The target was an ABM domain-containing protein from Pseudomonadota, possibly one domain of a longer chain: MYVVTVEFVIKPSHLVAFLDAILENAESSLKEEPDCVHFDVCQSHEQPTHFFLYELYNSEMAFQEHLESKHYLEFIQTVGDWVESKEVKVWQRC

The starting binder was a nanobody of 113 residues: DVQLVESGGGLVQPGGSLRLSCAASESIFRMGEMAWYRQGPGEQRELVAVIARRGSTDYADSVKGRFTISRDNAKNMVYLLMSNLRPEDTAVYYCNRFASSPWGQGTQVTVSS

This is the structural model for those sequences.
């Protein structure tokens, strides 16, 4: 299985709006993408501006389909100005 | 070696057009999506347009209908065709993968009469 981890650092003034948007994106991903198996959204206890996503896809192709989806592209546009930094890493589940 | 090189900026009159180019390494293109951002004087960087690996696009409302993002995966190039330019489009334009580091130097677009 194809694992994707994402770390976001968000502008403090947009935390509530970002959380709403990322939770909706996670819900849409699980609901509309048959090959999106898991999508966790975590917020740091010590640094509320920091978020960690754990995403699980059946394949790299499935992750590419996620990146092509309307809900993902709309999410990126909605939050794009609120993001201080974003780090994406890909892994193989053993 | 990971590199992002933006080009094609310049001085243009309102109503004019420019085409920006972004050359990126193949490893950057492998992840799929590419985007254009801009940062105006004294402003924060904003997302302008995004394009997925297979060509699906989305745009900021401020540029919708005037700007077109495109990509050539064979050449590892991303483009931004800007039409009907306005003074508020004046900014340094950057291409990027996933809004991630590193950022390139950008290319300056100045729209003034």
């Amino acid at each position: 299985m194809y694992v994707v981890t994402v770390e976001f650092v968000i502008k403090p003034s947009h935390l509530v709006a970002f959380l709403d948007a990322i939770l909706e994106n996670a819900e849409s991903s699980l609901k509309e993408e048959p090959d999106c198996v898991h999508f966790d959204v975590c917020q740091s206890h010590e640094q509320p501006t920091h978020f960690f996503l754990y995403e699980l896809y059946n394949s790299e192709m499935a992750f590419q389909e996620h990146l092509e989806s309307k809900h993902y592209l709309e999410f990126i546009q909605t939050v794009g100005d609120w993001v201080e930094s974003k780090e994406v890493k890909v892994w193989q589940r053993c | 070696d990971v590199q992002l090189v933006e080009s094609g900026g310049g001085l243009v009159q309102p109503g004019g057009s420019l085409r920006l180019s972004c050359a990126a390494s193949e490893s950057i293109f492998r992840m799929g999506e590419m985007a254009w951002y801009r940062q105006g004087p004294g402003e924060q960087r904003e997302l302008v347009a995004v394009i997925a690996r297979r060509g699906s696009t989305d745009y900021a409302d401020s540029v919708k209908g005037r700007f077109t993002i495109s990509r050539d995966n064979a050449k590892n190039m991303v483009y931004l065709l800007m039409s009907n330019l306005r003074p508020e489009d004046t900014a340094v334009y950057y291409c990027n993968r996933f809004a991630s580091s590193p950022w390139g130097q950008g290319t300056q677009v100045t729209v003034s009469s």

Numbering runs sequentially along each chain rather than by an antibody scheme. The structures and all effects on binding were computed, so they are plausible estimates and not measurements.

The site covered a helical stretch of the target from M61 to D81, the strand from E84 to K86, and the loop residues K11 and V83. The binder's CDR2 lay along the helical part, contacting E65, E68, L73 and Q77. Its CDR1 reached Y72 and K86, and its CDR3 also met K86. From the framework, binder L47 rested on target I76, Q77 and G80, binder Q44 hydrogen-bonded to target K11, and binder E46 sat near the similarly charged target D81.

Each mutant carried one change to the parent sequence, meaning the best design at that point.

## Mutant 1, position 56

Changing S to A at position 56, in CDR2, produced predicted binding equivalent to that of the parent sequence. The serine had hydrogen-bonded to target E68, whereas alanine, lacking the hydroxyl, simply rested against it. That bond seemed dispensable in this background.

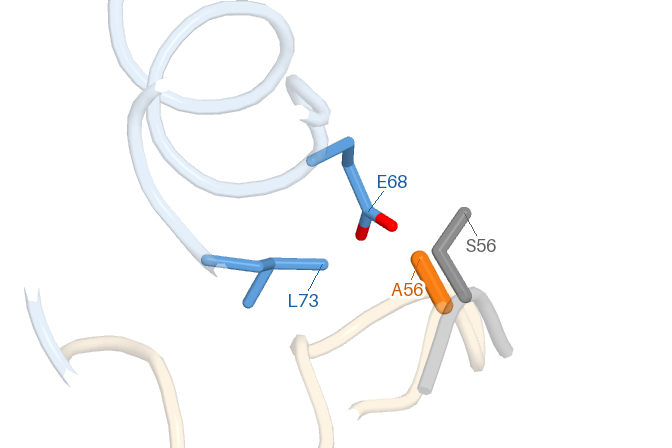
S to A at binder position 56 beside target E68 and L73, with the old side chain gray, the new one orange and target residues blue. These views use one predicted model apiece and draw its polar contacts as dashes; the description keeps to bonds found in a majority of the models.

## Mutant 2, position 56

The mutant with S to N at position 56 was predicted to bind as tightly as the parent sequence. Asparagine hydrogen-bonded to the backbone of target E68 in place of the serine's bond to that residue. One polar contact apparently stood in for another, and serine was kept.

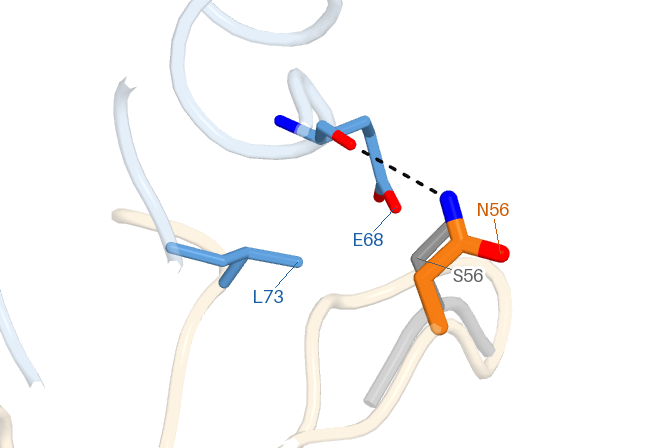
S to N at binder position 56, with target E68 and L73.

## Mutant 3, position 33

For E to M at position 33, in CDR1, the predicted call was reduced binding. The glutamate had formed a salt bridge with target K86 while both hydrogen-bonding to and leaning on Y72. Methionine has similar reach but no charge and little capacity for hydrogen bonds. The mutant could not be placed reliably on the target, suggesting that these polar contacts helped anchor the binder.

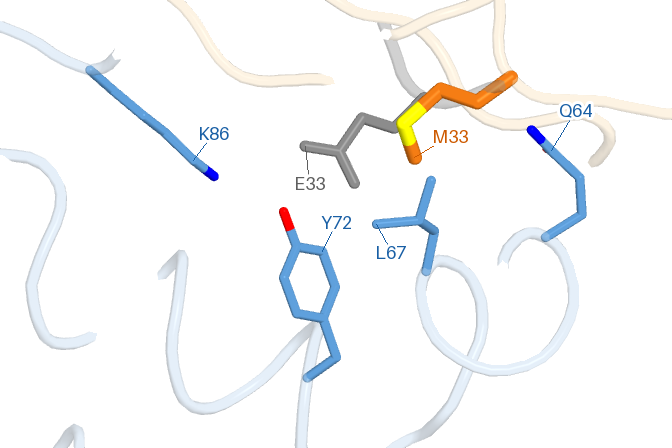
E to M at binder position 33, with target Q64, L67, Y72 and K86.

## Mutant 4, position 59

What Y to F at position 59 did to predicted binding was essentially nothing. Both rings only grazed target Q77, so the hydroxyl of this CDR2 tyrosine probably contributed little. A backbone hydrogen bond appeared between binder A99 and target K86 without bringing an advantage, and the parent sequence stood.

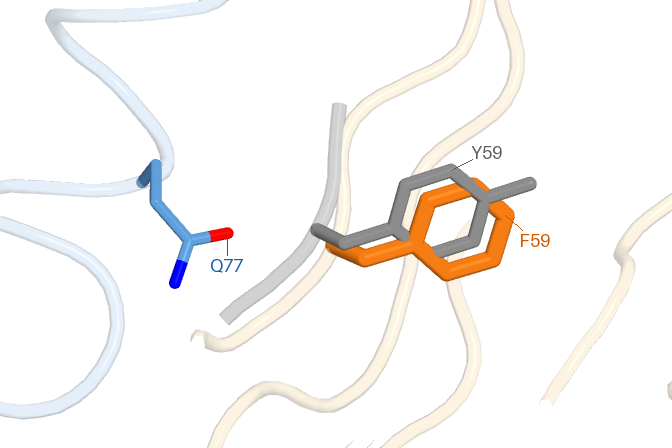
Y to F at binder position 59, with target Q77.

## Mutant 5, position 32

Introduced into CDR1, G to K at position 32 left the predicted affinity conserved. The glycine had only brushed target Q64 and L67, and the lysine found no lasting partner. The backbone bond from binder A99 to target K86 appeared here too. There seemed to be room for a long side chain but no reward for it, so glycine stayed.

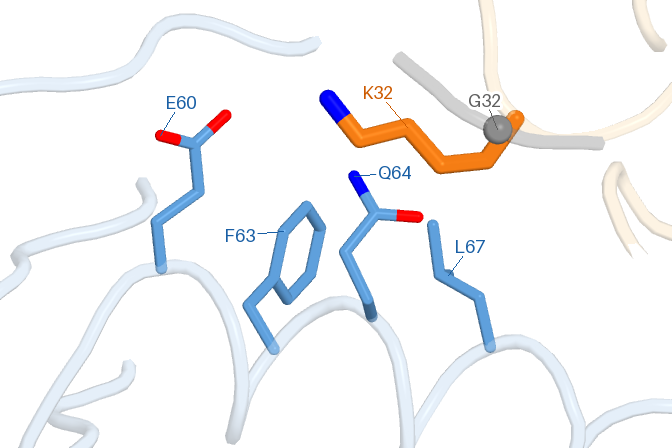
G to K at binder position 32, with target E60, F63, Q64 and L67.

## Mutant 6, position 98

With F to S at position 98, in CDR3, the mutant seemed in the prediction to bind less strongly than the parent sequence. The phenylalanine had lain against target K86, whose long aliphatic stem can serve as a nonpolar surface. With serine, no dependable binding arrangement emerged. A small polar residue probably left too much of this patch uncovered.

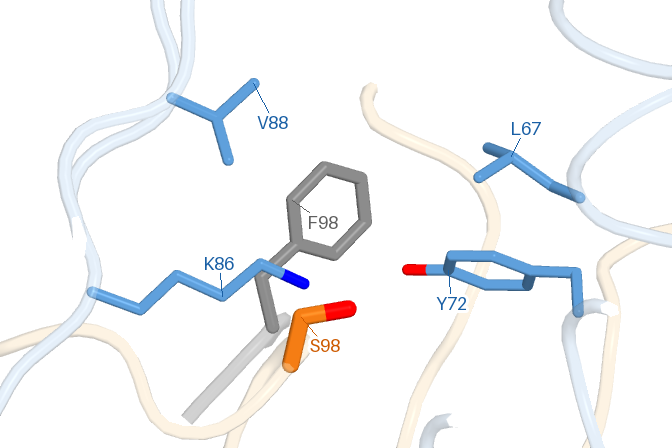
F to S at binder position 98, laid onto the earlier design's pose, with target L67, Y72, K86 and V88.

## Mutant 7, position 33

Changing E to S at position 33 produced looser predicted binding than the parent sequence, and the position of the binder again became uncertain. Serine can hydrogen-bond, but it is short and cannot make the glutamate's salt bridge to target K86. Since neither methionine's length nor serine's polarity sufficed, the carboxylate reaching both Y72 and K86 was the likely requirement.

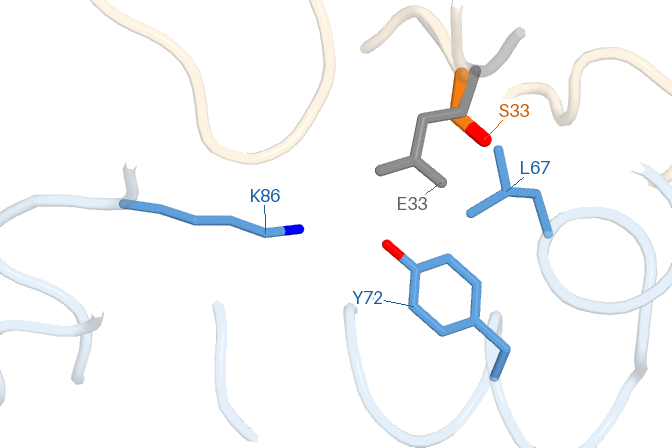
E to S at binder position 33, laid onto the earlier design's pose, with target L67, Y72 and K86.

## Mutant 8, position 58

The mutant with D to N at position 58, in CDR2, was predicted to bind far more tightly than the parent sequence. The aspartate had contacted target Q77, and the asparagine kept that contact while also settling against L73. The two side chains are nearly the same shape, which pointed to charge as the cause. A neutral amide is probably easier to bury beside a leucine, and would avoid repulsion from the nearby target E74. This mutant became the parent sequence.

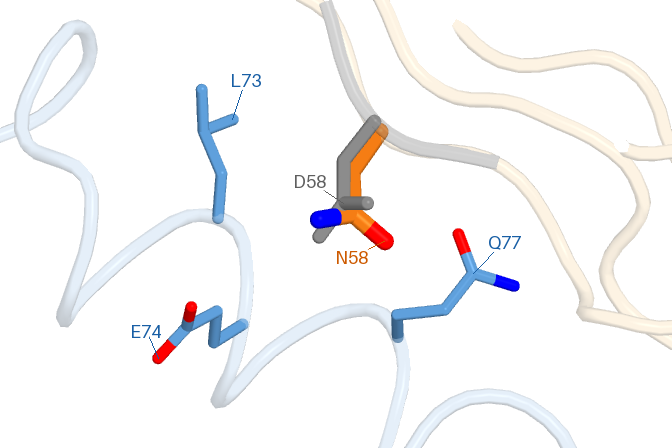
D to N at binder position 58, with target L73, E74 and Q77.

## Mutant 9, position 55

For G to D at position 55, in CDR2, the predicted call was reduced binding. Both residues made only glancing contact with target E68, so the contacts did not explain the loss. The loop may have needed glycine's backbone freedom, or an added negative charge may have been unwelcome facing an acidic helix.

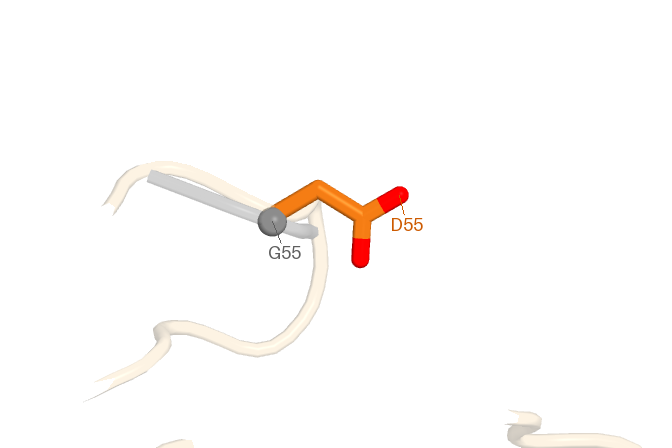
G to D at binder position 55, with no target residue close enough to be drawn.

## Mutant 10, position 32

Relative to the parent sequence, G to Q at position 32 did essentially nothing to predicted binding. A faint contact with target L67 gave way to an equally faint one with V88, and binder A99 came to rest on target V83. As with lysine, the position behaved like a tolerant edge of the interface, and the change was not kept.

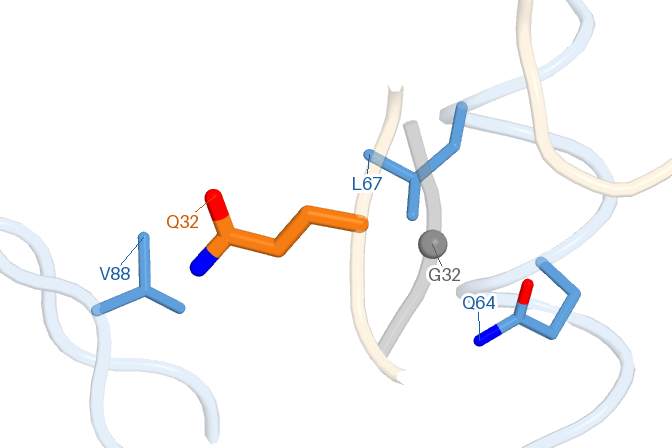
G to Q at binder position 32, with target Q64, L67 and V88.

## Mutant 11, position 56

Introduced into the binder, S to T at position 56 compromised the predicted affinity. In this parent sequence the serine nestled against target E68 and hydrogen-bonded to it through both backbone and side chain. Threonine gave up those contacts and leaned on L73. Alanine and asparagine had been tolerated, although in an earlier background, so threonine's branching next to the backbone was a likelier cause than size or the loss of a hydroxyl bond.

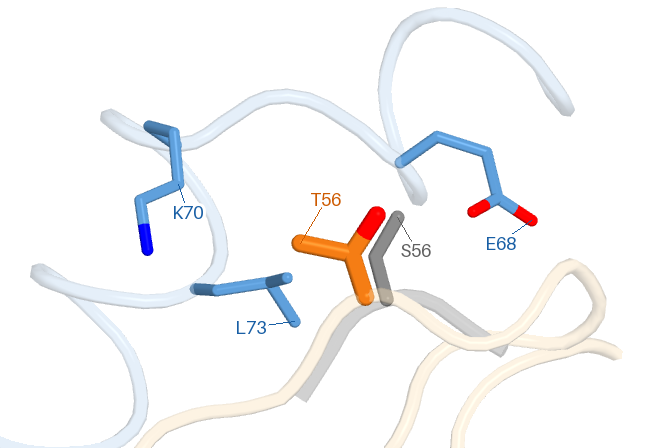
S to T at binder position 56, with target E68, K70 and L73.

## Mutant 12, position 58

With N to L at position 58, the mutant appeared to bind the modelled target less strongly than the parent sequence. Leucine touched target L73 and Q77 just as asparagine had, but its neighbours suffered. Binder L47 lost its packing and backbone hydrogen bond with Q77, and binder V50 came away from L73, although binder E33 gained contact with L67. Being neutral was evidently not enough, and the bulkier leucine may have held the adjoining residues off the helix.

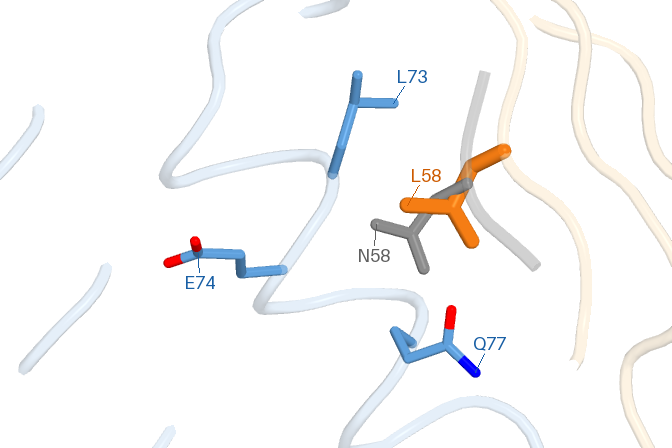
N to L at binder position 58, with target L73, E74 and Q77.

## Mutant 13, position 98

Changing F to I at position 98 produced far tighter predicted binding than the parent sequence. The ring had by now spread over target I76, G80, V83 and K86, whereas isoleucine touched only I76 and K86. Binder A99 took up the contact with V83, and binder E46 no longer sat close to target D81. Taken with the serine result, this suggested a patch that needed a hydrophobic side chain but accommodated a compact one better than a ring. The change was carried forward.

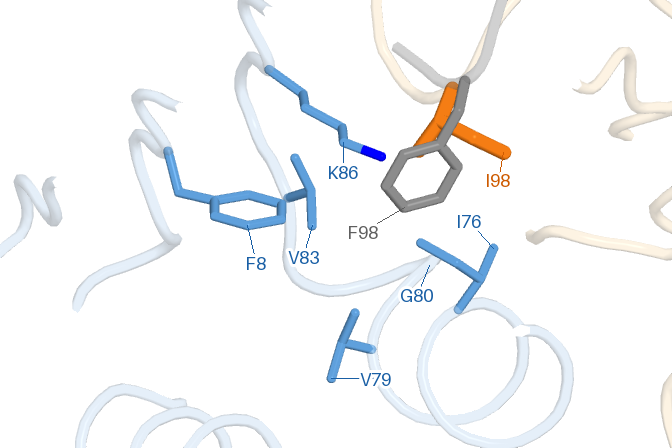
F to I at binder position 98, with target F8, I76, V79, G80, V83 and K86.

## Mutant 14, position 56

The mutant with S to T at position 56, now in the I98 background, was predicted to bind far less tightly than the parent sequence. Threonine retained hydrogen bonding to target E68 but lost the serine's snug fit and the bonds involving either backbone, and again turned to L73. Binder R54 gained a salt bridge to E68 and binder A52 reached L73, while binder E46 moved back near D81. The added contacts did not compensate, consistent with a branched residue disturbing how the loop sat on E68.

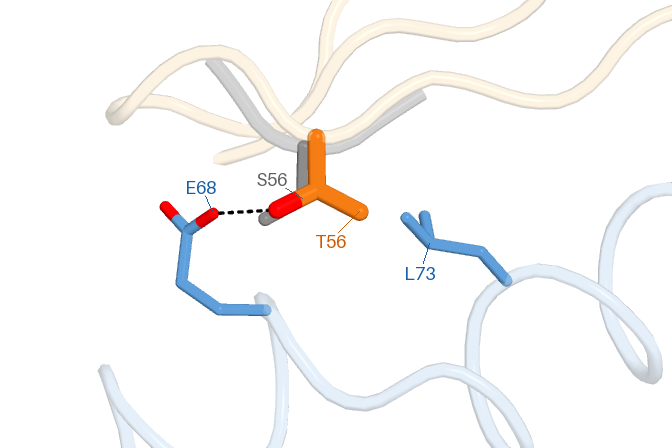
S to T at binder position 56, with target E68 and L73.

## Mutant 15, position 59

For Y to R at position 59, the predicted call was no real effect on binding. The tyrosine had skimmed target Q77, and the arginine hydrogen-bonded to it through its own backbone, a contact that needs no particular side chain. Binder E46 again approached target D81. Like phenylalanine, arginine offered no net gain, and tyrosine remained.

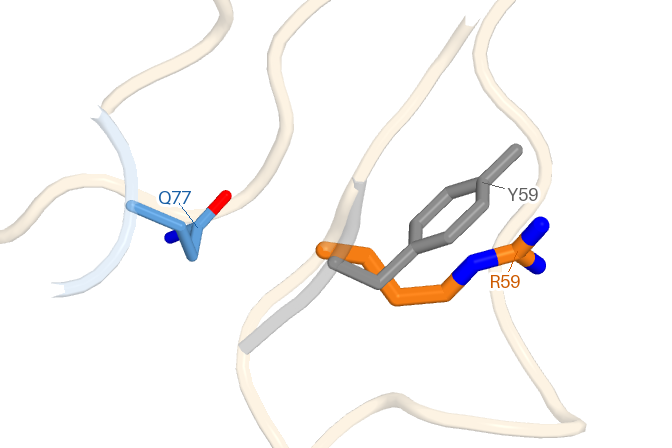
Y to R at binder position 59, with target Q77.

## Mutant 16, position 53

What R to P at position 53, in CDR2, did to predicted binding was improve it. The arginine had lain on target Q64, with its backbone hydrogen-bonded to E68. Proline gave up both contacts and sat on L67, while binder A52 gained contact with L73. Its ring may have stiffened the loop in a shape suited to these leucines. The benefit came despite binder E46 returning near target D81, and this mutant became the parent sequence.

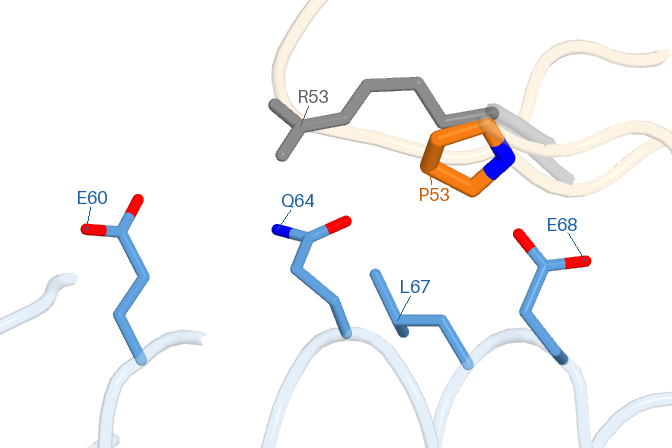
R to P at binder position 53, with target E60, Q64, L67 and E68.

## Mutant 17, position 52

Introduced into CDR2, A to H at position 52 severely compromised the predicted affinity. The alanine had been tucked against target E68 and L73, and with histidine the binder had no trustworthy placement. The space probably fitted a methyl group but not an imidazole ring.

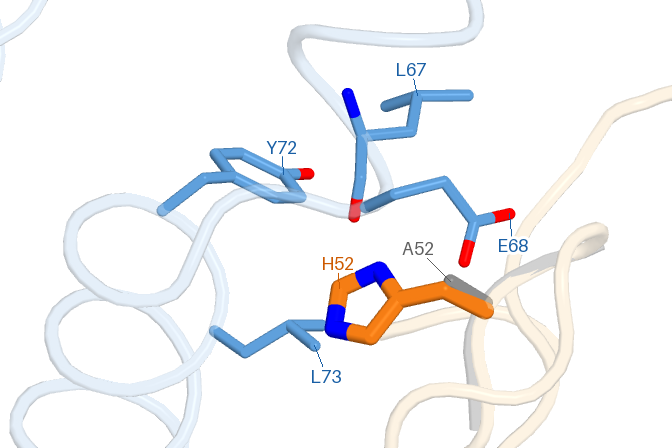
A to H at binder position 52, laid onto the earlier design's pose, with target L67, E68, Y72 and L73.

## Mutant 18, position 53

With P to M at position 53, the mutant seemed by prediction to bind less strongly than the parent sequence. Methionine restored the backbone hydrogen bond to target E68 but lost proline's contact with L67. Binder A52 also left L73, and binder S100 lost its hydrogen bond to the backbone of K86. A flexible residue apparently let the binder shift, with effects as far away as CDR3.

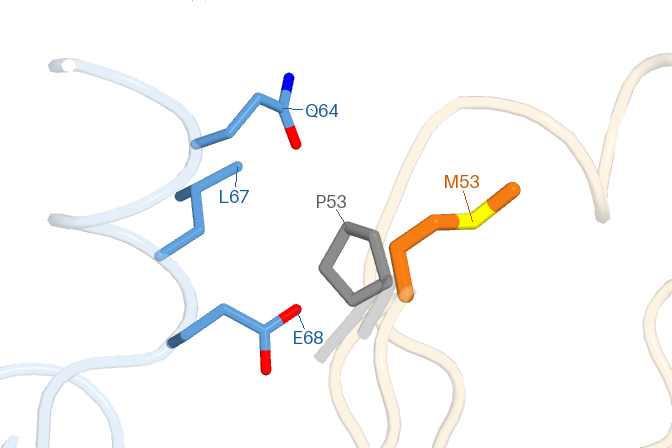
P to M at binder position 53, with target Q64, L67 and E68.

## Mutant 19, position 53

Changing P to L at position 53 produced looser predicted binding than the parent sequence. As with methionine, the backbone bond to target E68 replaced the contact with L67, and the binder lost the A52 contact with L73 and the S100 bond to K86. Arginine, methionine and leucine all made that E68 bond and all fared worse than proline, suggesting that loop shape mattered more here than hydrophobicity.

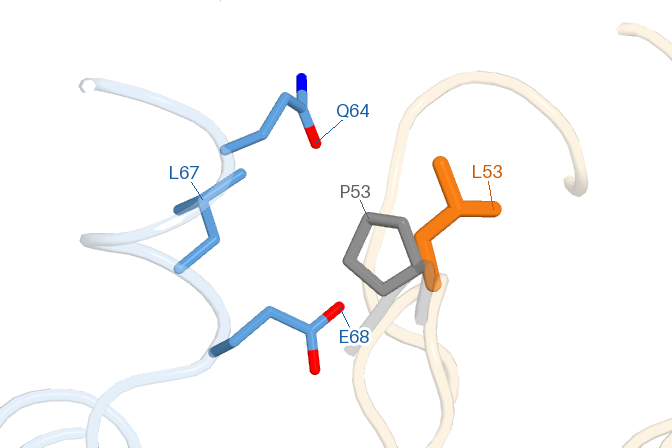
P to L at binder position 53, with target Q64, L67 and E68.

## The final design

The best design was mutant 16, which combined D to N at position 58, F to I at position 98 and R to P at position 53. It was predicted to bind far better than the starting nanobody, with a confidently modelled interface.

Its sequence was: DVQLVESGGGLVQPGGSLRLSCAASESIFRMGEMAWYRQGPGEQRELVAVIAPRGSTNYADSVKGRFTISRDNAKNMVYLLMSNLRPEDTAVYYCNRIASSPWGQGTQVTVSS

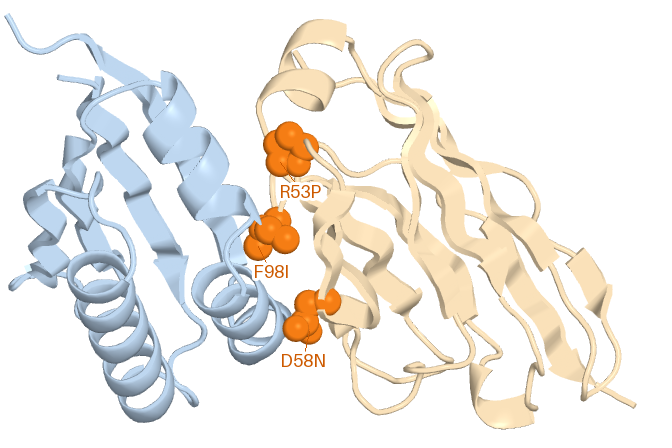
The whole final complex, with the target pale blue, the binder pale orange and the side chains that differ from the start as orange spheres.

## What this target wanted

The predictions favored a close, compact fit along the target's helical face. In the binder's CDR2, that meant a small A52 against E68 and L73, a rigid P53 on L67, glycine at 55, an unbranched residue such as S56 beside E68, and the neutral amide of N58 over L73 and Q77. Toward the target's strand, they favored an acidic E33 bridging Y72 and K86, and a medium-sized hydrophobic I98 between I76 and K86.

Binder Q44, L47, V50, R54, A99 and S100 also contributed contacts but were never varied, nor was E46, which remained near target D81. Positions 32 and 59 accepted the changes tried without benefit.

The predictions argued against removing the carboxylate at 33, adding bulk at 52, replacing P53 with a flexible side chain, placing aspartate at 55 or 58, and using threonine at 56, leucine at 58 or serine at 98. Overall they favored side chains that let their neighbours sit against the target, even at the cost of an individual contact.